Student: What are we starting from, and how does it sit?

Tutor: A nanobody against the D-alanyl carrier protein of Viridibacillus. The structures and binding changes we discuss are all computed predictions, with no laboratory measurement behind them.

Student: The target sequence is MEKQKVYELLAEVCQEDVVVEQPDIDLFEEGLLDSFGIITFLVEVEEKFGISVSITEFTREEWNTPNRIAEQLAERV

The starting nanobody is QVQLQESGGGLVQPGGSLRLSCAASGSSISDYTLGWYRQPPGKQREWVATINEGLRTLYADSVKGRFAISRDNAKNTVYLQMNDLKPEDTAVYYCNAFLDGELSWGQGTQVTVSS

Here is the predicted structure of the unmutated complex.
């Protein structure tokens, strides 16, 4: 899984290029990703990357930055 | 913490309709993103529909045009209107509520679509 593709998808969902520019930014503390955005992202991940992630797997503790999200998705490829 | 209870499930013929309700207690749902999921027999739970606090909706392709999610914040309730039901819609349906990383699930209601 190329992390750049994950960053670009997050930037589309959040509508913010800072996600690509700062992959360690905290998406929840900075208000860049809300609950609806999480659902949108997970739907798009399945459609574009073929990876199915349950909403119960998506936690703020482990999925709070673009880099950590990319790492989590890489484990499921 | 919000507590959720689904109702309205049952046995229905193909082509029929059901309306599921999910009553919330313990907290207002006003700020929550709410959703419906289903678990078909012998399969994993799958996403069905989502509605946010601003009434934006998103649906799984398999139910788009047949199902409608709605919310009534005054009654602290989320609904799923299911039309043109098919045997493959048979599942236990769960509602959930999601806010600030907190996720709460209901107990589920059985929907069976069969002749």
């Amino acid at each position: 899984m190329e992390k750049q593709k994950v960053y670009e998808l997050l930037a589309e969902v959040c509508q913010e290029d800072v996600v690509v520019e700062q992959p360690d930014i905290d998406l929840f503390e900075e208000g860049l990703l809300d609950s609806f955005g999480i659902i949108t992202f997970l739907v798009e991940v399945e459609e574009k990357f073929g990876i199915s992630v349950s909403i119960t797997e998506f936690t703020r503790e482990e999925w709070n930055t673009p880099n950590r999200i990319a790492e989590q998705l890489a484990e499921r490829v | 913490q919000v507590q959720l209870q689904e109702s309205g499930g049952g046995l229905v013929q193909p082509g029929g309709s059901l309306r599921l309700s999910c009553a919330a207690s313990g907290s207002s749902i006003s700020d929550y993103t709410l959703g419906w999921y289903r678990q078909p027999p012998g399969k994993q739970r799958e996403w069905v529909a989502t509605i946010n606090e601003g009434l934006r909706t998103l649906y799984a392709d398999s139910v788009k045009g047949r199902f409608a999610i709605s919310r009534d914040n005054a009654k602290n309730t989320v609904y799923l209107q299911m039309n043109d039901l098919k045997p493959e819609d048979t599942a236990v349906y769960y509602c959930n509520a999601f806010l600030d990383g907190e996720l709460s699930w209901g107990q589920g209601t059985q929907v069976t679509v069969s002749s």

Tutor: Numbering runs sequentially along each chain, with no antibody scheme. The binder's CDR2 gathers around the target's helical Phe36, while framework Trp47 rests on target Ile39 and Val43. CDR3 reaches target Ser35, Ile38, Ile55, Thr56 and Arg60, and framework Tyr37 and Trp105 also lean on that Ile55.

Student: Take F98Y, in CDR3. Binder Phe98 packs against target Ser35, Ile38 and Ile55, with a backbone hydrogen bond to Ser35. Would dropping this mutant mean missing a better binder?

Tutor: No, drop it; predicted binding declines. No reliable pose emerges, so contacts can't explain why. The added hydroxyl may be awkward to accommodate in this design.

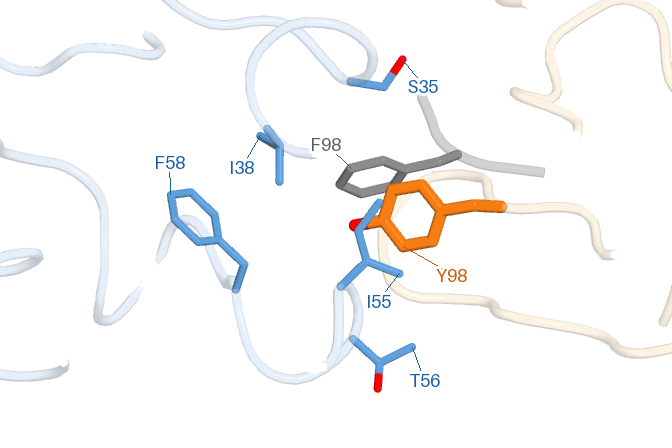
F98Y beside target Ser35, Ile38 and Ile55, with the old side chain gray, the new one orange and target residues blue. These views use one predicted model apiece and draw its polar contacts as dashes; some don't hold up in repeat predictions, and the text doesn't count them.

Student: Binder Gly101, also in CDR3, only grazes target Arg60. What's the verdict on G101L?

Tutor: Very favourable: predicted binding improves greatly, and this becomes the working design. Leucine packs against target Phe28, Ile38 and Arg60, while binder Phe98 gains target Ile39 and binder Thr33 gains target Phe36. The new side chain probably covers a greasy patch that glycine leaves bare.

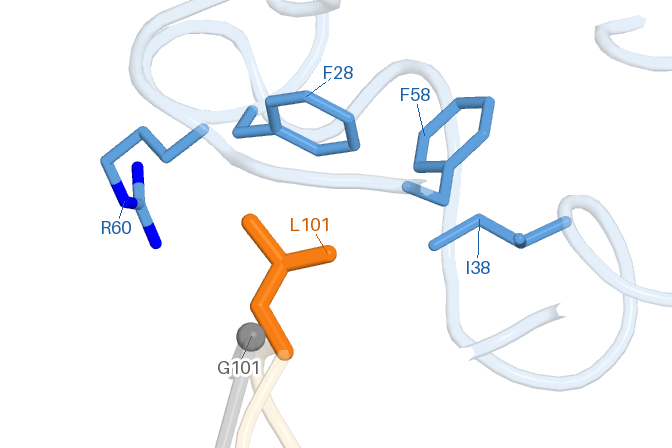
G101L with target Phe28, Ile38, Phe58 and Arg60.

Student: F98L/L101R changes both the ring on target Ser35, Ile38, Ile39 and Ile55 and that new leucine. Is my colleague right that it binds more poorly than the working design?

Tutor: Yes, far more poorly in the prediction, with no dependable pose. Arginine would bring positive charge near target Arg60, and leucine fills less space than the ring. Either could be responsible.

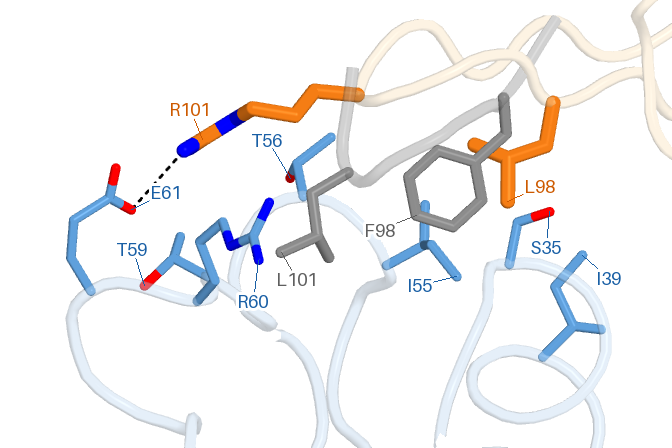
F98L/L101R with target Ser35, Ile39, Ile55 and Arg60.

Student: R56L/F98Y/L103V alters the same ring, plus binder Arg56 on target Phe36 and binder Leu103 on target Ile55 and Thr56. I'm tempted to drop it. Would I miss anything?

Tutor: Yes, keep it; it is predicted to bind better and becomes the working design. Binder Leu56 stays on target Phe36, Tyr98 keeps the ring's packing without the backbone hydrogen bond, and Val103 holds only target Ile55. Binder Tyr37 and Trp47 lose target Ile55 and Ile39, respectively. Leucine may suit an aromatic neighbour, but no mutation can claim the credit. Since F98Y alone hurt the starting design, context seems to matter.

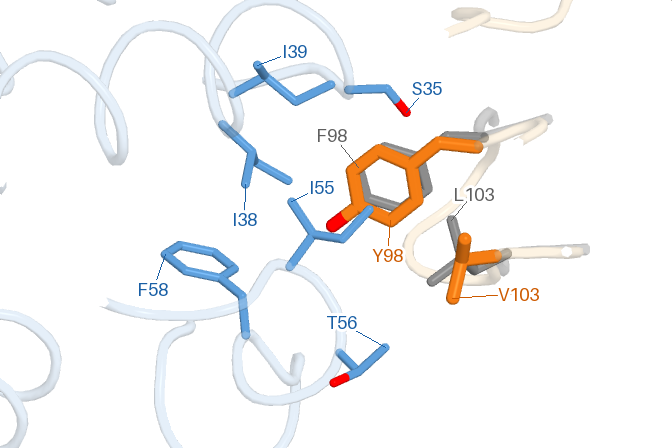
F98Y/L103V with target Ser35, Ile38, Ile39, Ile55 and Thr56.

Student: Binder Leu56 lies on target Phe36, and binder Asp100 now just brushes target Ser35. What's the verdict on L56V/D100E?

Tutor: Neutral. Predicted binding is about the same, so neither mutation is kept. Valine still packs on Phe36, and glutamate makes a backbone hydrogen bond to Ser35. Both preserve the original chemistry, which may explain the tolerance.

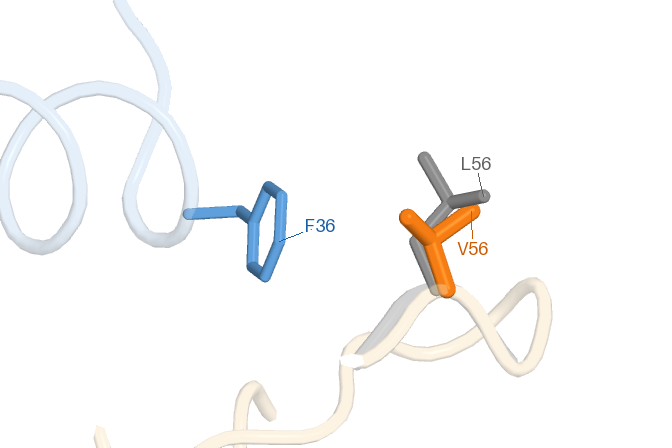
L56V beside target Phe36.

Student: Binder Tyr98 covers target Ser35, Ile38, Ile39 and Ile55, while binder Leu99 scarcely meets Ser35. My colleague expects Y98S/L99A to bind more poorly. Do you?

Tutor: Yes, modelled binding is much weaker. Serine hydrogen-bonds to target Ser35 but gives up the packing, and alanine stays peripheral. Binder Trp47 regains target Ile39, while binder Leu101 loses a contact with target Phe58. I suspect a hydrogen bond cannot replace a ring among isoleucines.

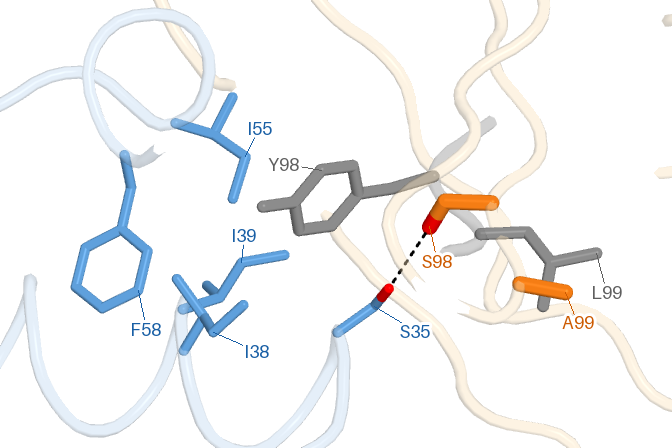
Y98S/L99A with target Ser35, Ile38, Ile39 and Ile55.

Student: Binder Leu58, in CDR2, touches target Phe36 and Thr40; binder Leu101 touches target Phe28, Ile38, Phe58 and Arg60. Would dropping L58F/L101F cost me a better binder?

Tutor: No, predicted binding falls sharply, and the pose becomes uncertain. Both positions stay hydrophobic, so a rigid ring may be too bulky at one or both.

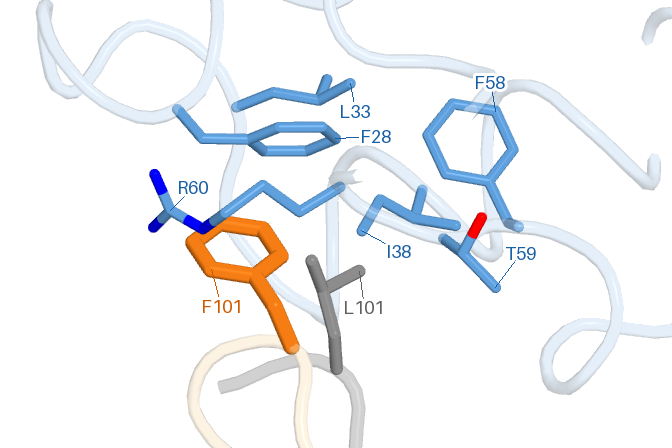
L101F with target Phe28, Ile38, Phe58 and Arg60.

Student: Binder Thr50, in CDR2, sits on target Phe36 and Ile39, and binder Val103 on target Ile55. What's the verdict on T50A/V103A?

Tutor: Favourable: predicted binding improves, giving a new working design. Both alanines keep those contacts. Binder Thr33 gains packing on target Ser35 and a hydrogen bond to the backbone of target Phe36, and binder Trp47 returns to target Ile39. Smaller side chains perhaps let the surfaces settle together, though I can't separate the two mutations.

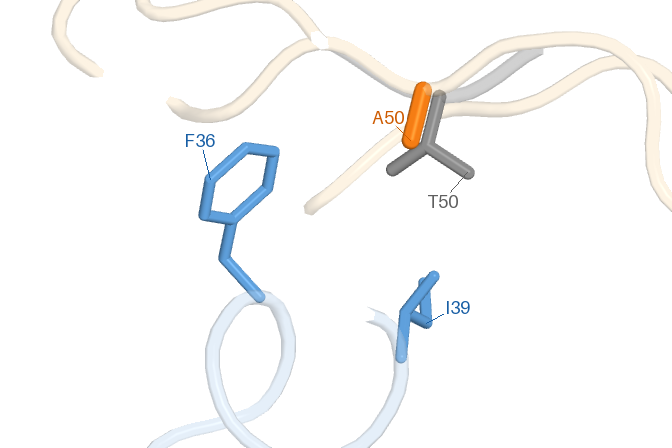
T50A with target Phe36 and Ile39.

Student: L56P replaces the binder's Leu56 on target Phe36. Does it bind more poorly, as my colleague thinks?

Tutor: Your colleague is right by the prediction, and the loss is large. Proline hardly reaches Phe36. Binder Leu55 picks up that ring, but binder Ala50 loses target Phe36 and Ile39, and binder Trp47 loses Ile39 too. As valine was tolerated here, proline's backbone constraint probably distorts CDR2.

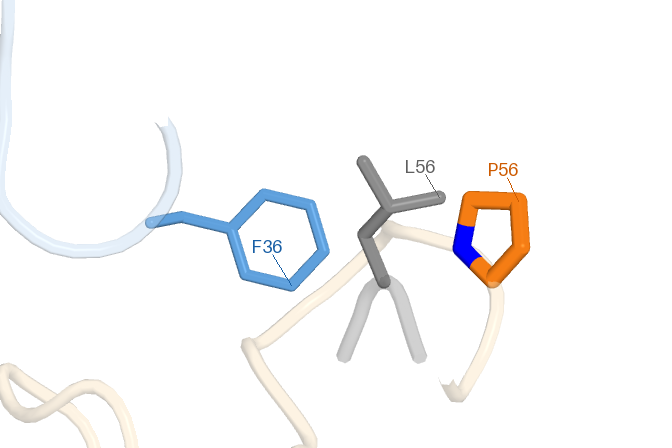
L56P beside target Phe36.

Student: A50P/L56P/T57A changes binder Ala50 on target Phe36 and Ile39, Leu56 on Phe36, and Thr57, which skims Phe36. Would dropping it lose a better binder?

Tutor: No, drop it; computed binding declines steeply. Binder Pro50 keeps only target Ile39, Pro56 barely meets target Phe36, and Ala57 has no steady contact. Binder Trp47 loses Ile39, though binder Thr33 gains it and binder Leu55 gains Phe36. L56P does great harm alone, so the other mutations are hard to judge.

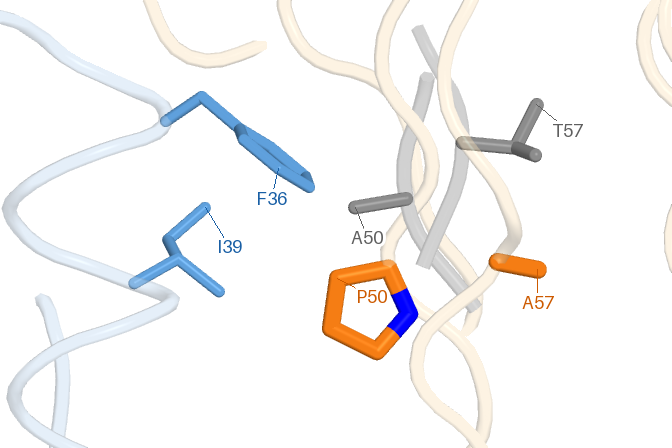
A50P/T57A with target Phe36 and Ile39.

Student: What's the verdict on L56Y/Y98N/L101S? Binder Leu56 covers target Phe36, Tyr98 covers target Ser35 and the isoleucines, and Leu101 covers the patch around target Phe28.

Tutor: Very unfavourable, with much weaker predicted binding and no trustworthy pose. Making both CDR3 residues small and polar probably strips away hydrophobic packing, which obscures any effect of the new tyrosine.

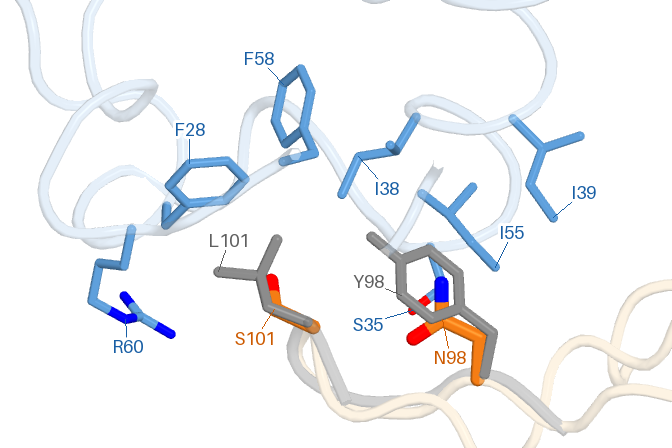
Y98N/L101S laid onto the working design's pose, with target Phe28, Ile38, Ile39 and Ile55.

Student: L58F/L99V changes binder Leu58, on target Phe36 and Thr40, and Leu99, at the fringe of target Ser35. My colleague thinks it binds more poorly. Your opinion?

Tutor: The prediction agrees: far more poorly, without a settled pose. Both mutants containing L58F fare this way, hinting at crowding beside Phe36, but neither isolates it.

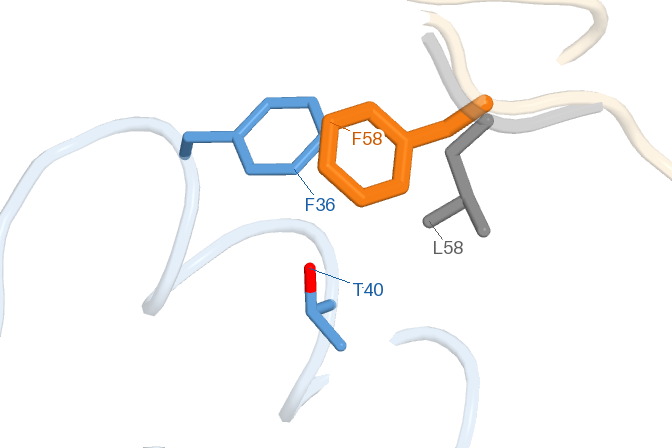
L58F laid onto the working design's pose, with target Phe36 and Thr40.

Student: Binder Asn52 and Leu58 both touch target Phe36, the leucine also target Thr40, and binder Tyr98 lies among the target's isoleucines. If I drop N52T/L58K/Y98T, do I miss a better binder?

Tutor: No, it is expected to bind far worse, and no convincing pose forms. A charge beside Phe36 and a missing ring at binder position 98 are both plausible causes, and threonine at 52 may contribute.

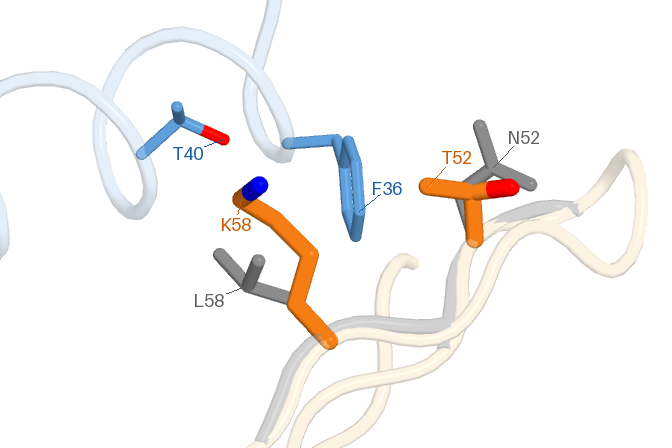
N52T/L58K laid onto the working design's pose, with target Phe36 and Thr40.

Student: Binder Asn96, at the base of CDR3, makes only glancing contact with target Ile55. What's the verdict on N96D?

Tutor: Unfavourable, with weaker predicted binding. Aspartate touches Ile55 just as lightly, so contacts don't explain it. A negative charge may be unwelcome near this hydrophobic surface of an acidic target.

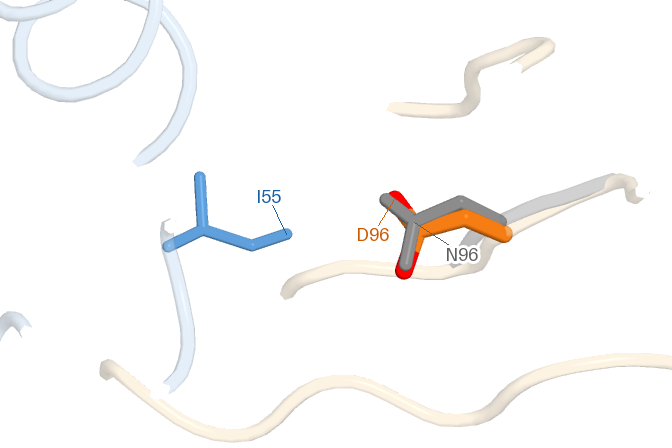
N96D beside target Ile55.

Student: Binder Leu56 rests on target Phe36, Leu99 brushes target Ser35, and Ala103 meets target Ile55. Is my colleague right that L56M/L99V/A103H binds more poorly?

Tutor: Yes, much more poorly in the model. Methionine and valine keep the old contacts, histidine adds target Thr56, and binder Tyr37 regains target Ile55. But binder Tyr98 loses target Ile39, and Leu101 loses target Phe58. Histidine may nudge CDR3 out of place, although the other mutations could share the blame.

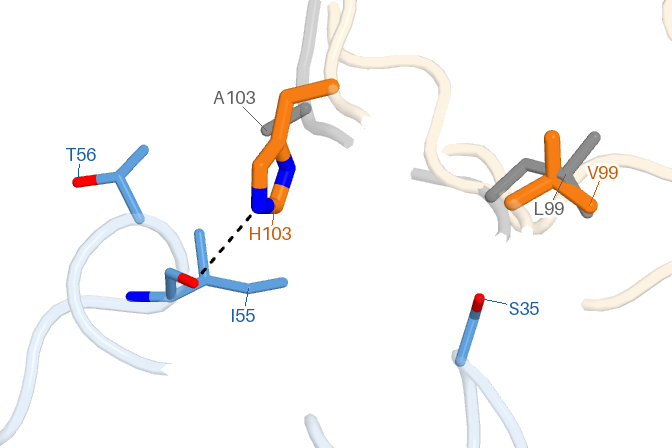
L99V/A103H with target Ser35, Ile55 and Thr56.

Student: N52L/L99F replaces binder Asn52, on target Phe36, and Leu99, barely on target Ser35. I'm tempted to drop it. Would that be a loss?

Tutor: No, predicted binding is far weaker, with no credible pose to inspect. Extra hydrophobicity is evidently not enough; asparagine may help shape CDR2, or phenylalanine may disturb CDR3.

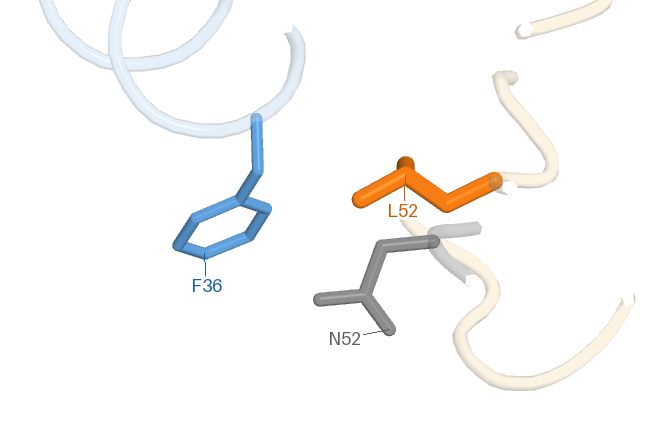
N52L beside target Phe36.

Student: And the verdict on N52T/A103H, changing binder Asn52 on target Phe36 and Ala103 on target Ile55?

Tutor: Strongly unfavourable for predicted binding, and the pose is unreliable. Each mutation appears in another much weaker mutant, but never alone, so both remain suspects.

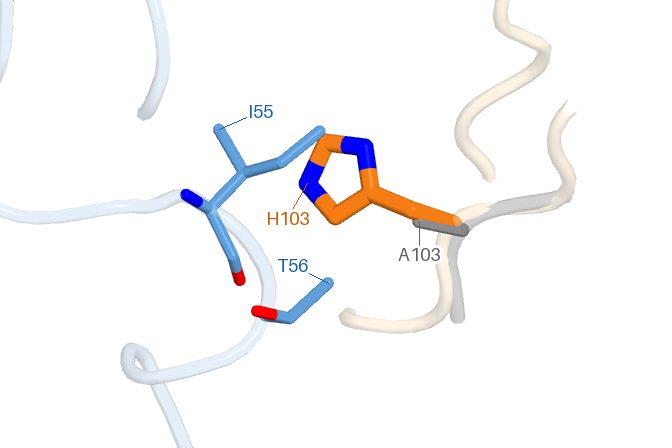
A103H laid onto the working design's pose, with target Ile55 and Thr56.

Student: Binder Leu101 packs on target Phe28, Ile38, Phe58 and Arg60. Does L101M bind more poorly, as my colleague believes?

Tutor: No, predicted binding is comparable, and leucine stays. Methionine keeps those contacts and adds target Thr59. A flexible hydrophobic chain apparently fills the patch about as well.

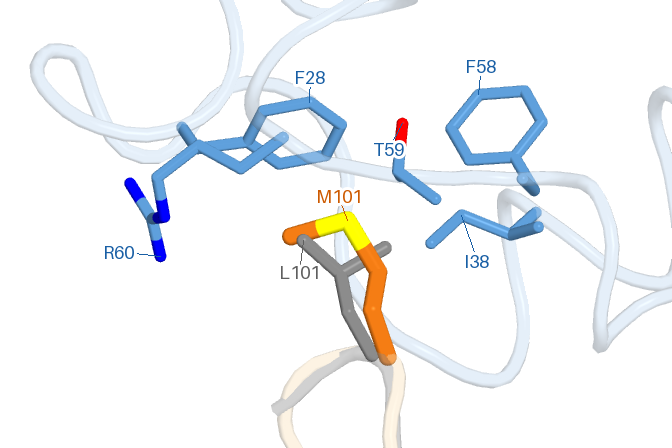
L101M with target Phe28, Ile38, Phe58, Thr59 and Arg60.

Student: Which design comes out best?

Tutor: The one carrying T50A/R56L/F98Y/G101L/L103A. It is predicted to bind far better than the start, with a confidently modelled interface.

Its sequence is QVQLQESGGGLVQPGGSLRLSCAASGSSISDYTLGWYRQPPGKQREWVAAINEGLLTLYADSVKGRFAISRDNAKNTVYLQMNDLKPEDTAVYYCNAYLDLEASWGQGTQVTVSS

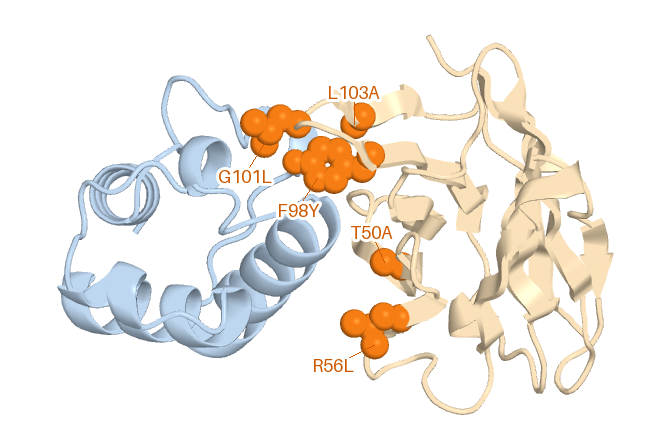
The final complex, with the target pale blue, the binder pale orange and side chains that differ from the start as orange spheres.

Student: So what does this target want from a binder?

Tutor: The predictions favour well-fitted hydrophobic cover. The clearest case is leucine or methionine at binder position 101, against target Phe28, Ile38, Phe58 and Arg60. Beside it they favour an aromatic ring at binder 98, over target Ile38, Ile39 and Ile55. Around target Phe36, they favour the binder's leucine or valine at 56, leucine at 58, asparagine at 52 and hydrogen-bonding Thr33. Alanines at binder 50 and 103 do well together, with framework Trp47 and Trp105 supporting the interface.

They disfavour proline at binder 56 and aspartate at 96. Less certainly, since the mutations come in combinations, they argue against small polar residues at 98, polar or charged ones at 101, rings at 58, 101 or 103, and replacing Asn52 or Leu99. Like charges remain close, binder Glu53 to target Asp34 and binder Asp61 to target Glu47, and no mutant changes those residues.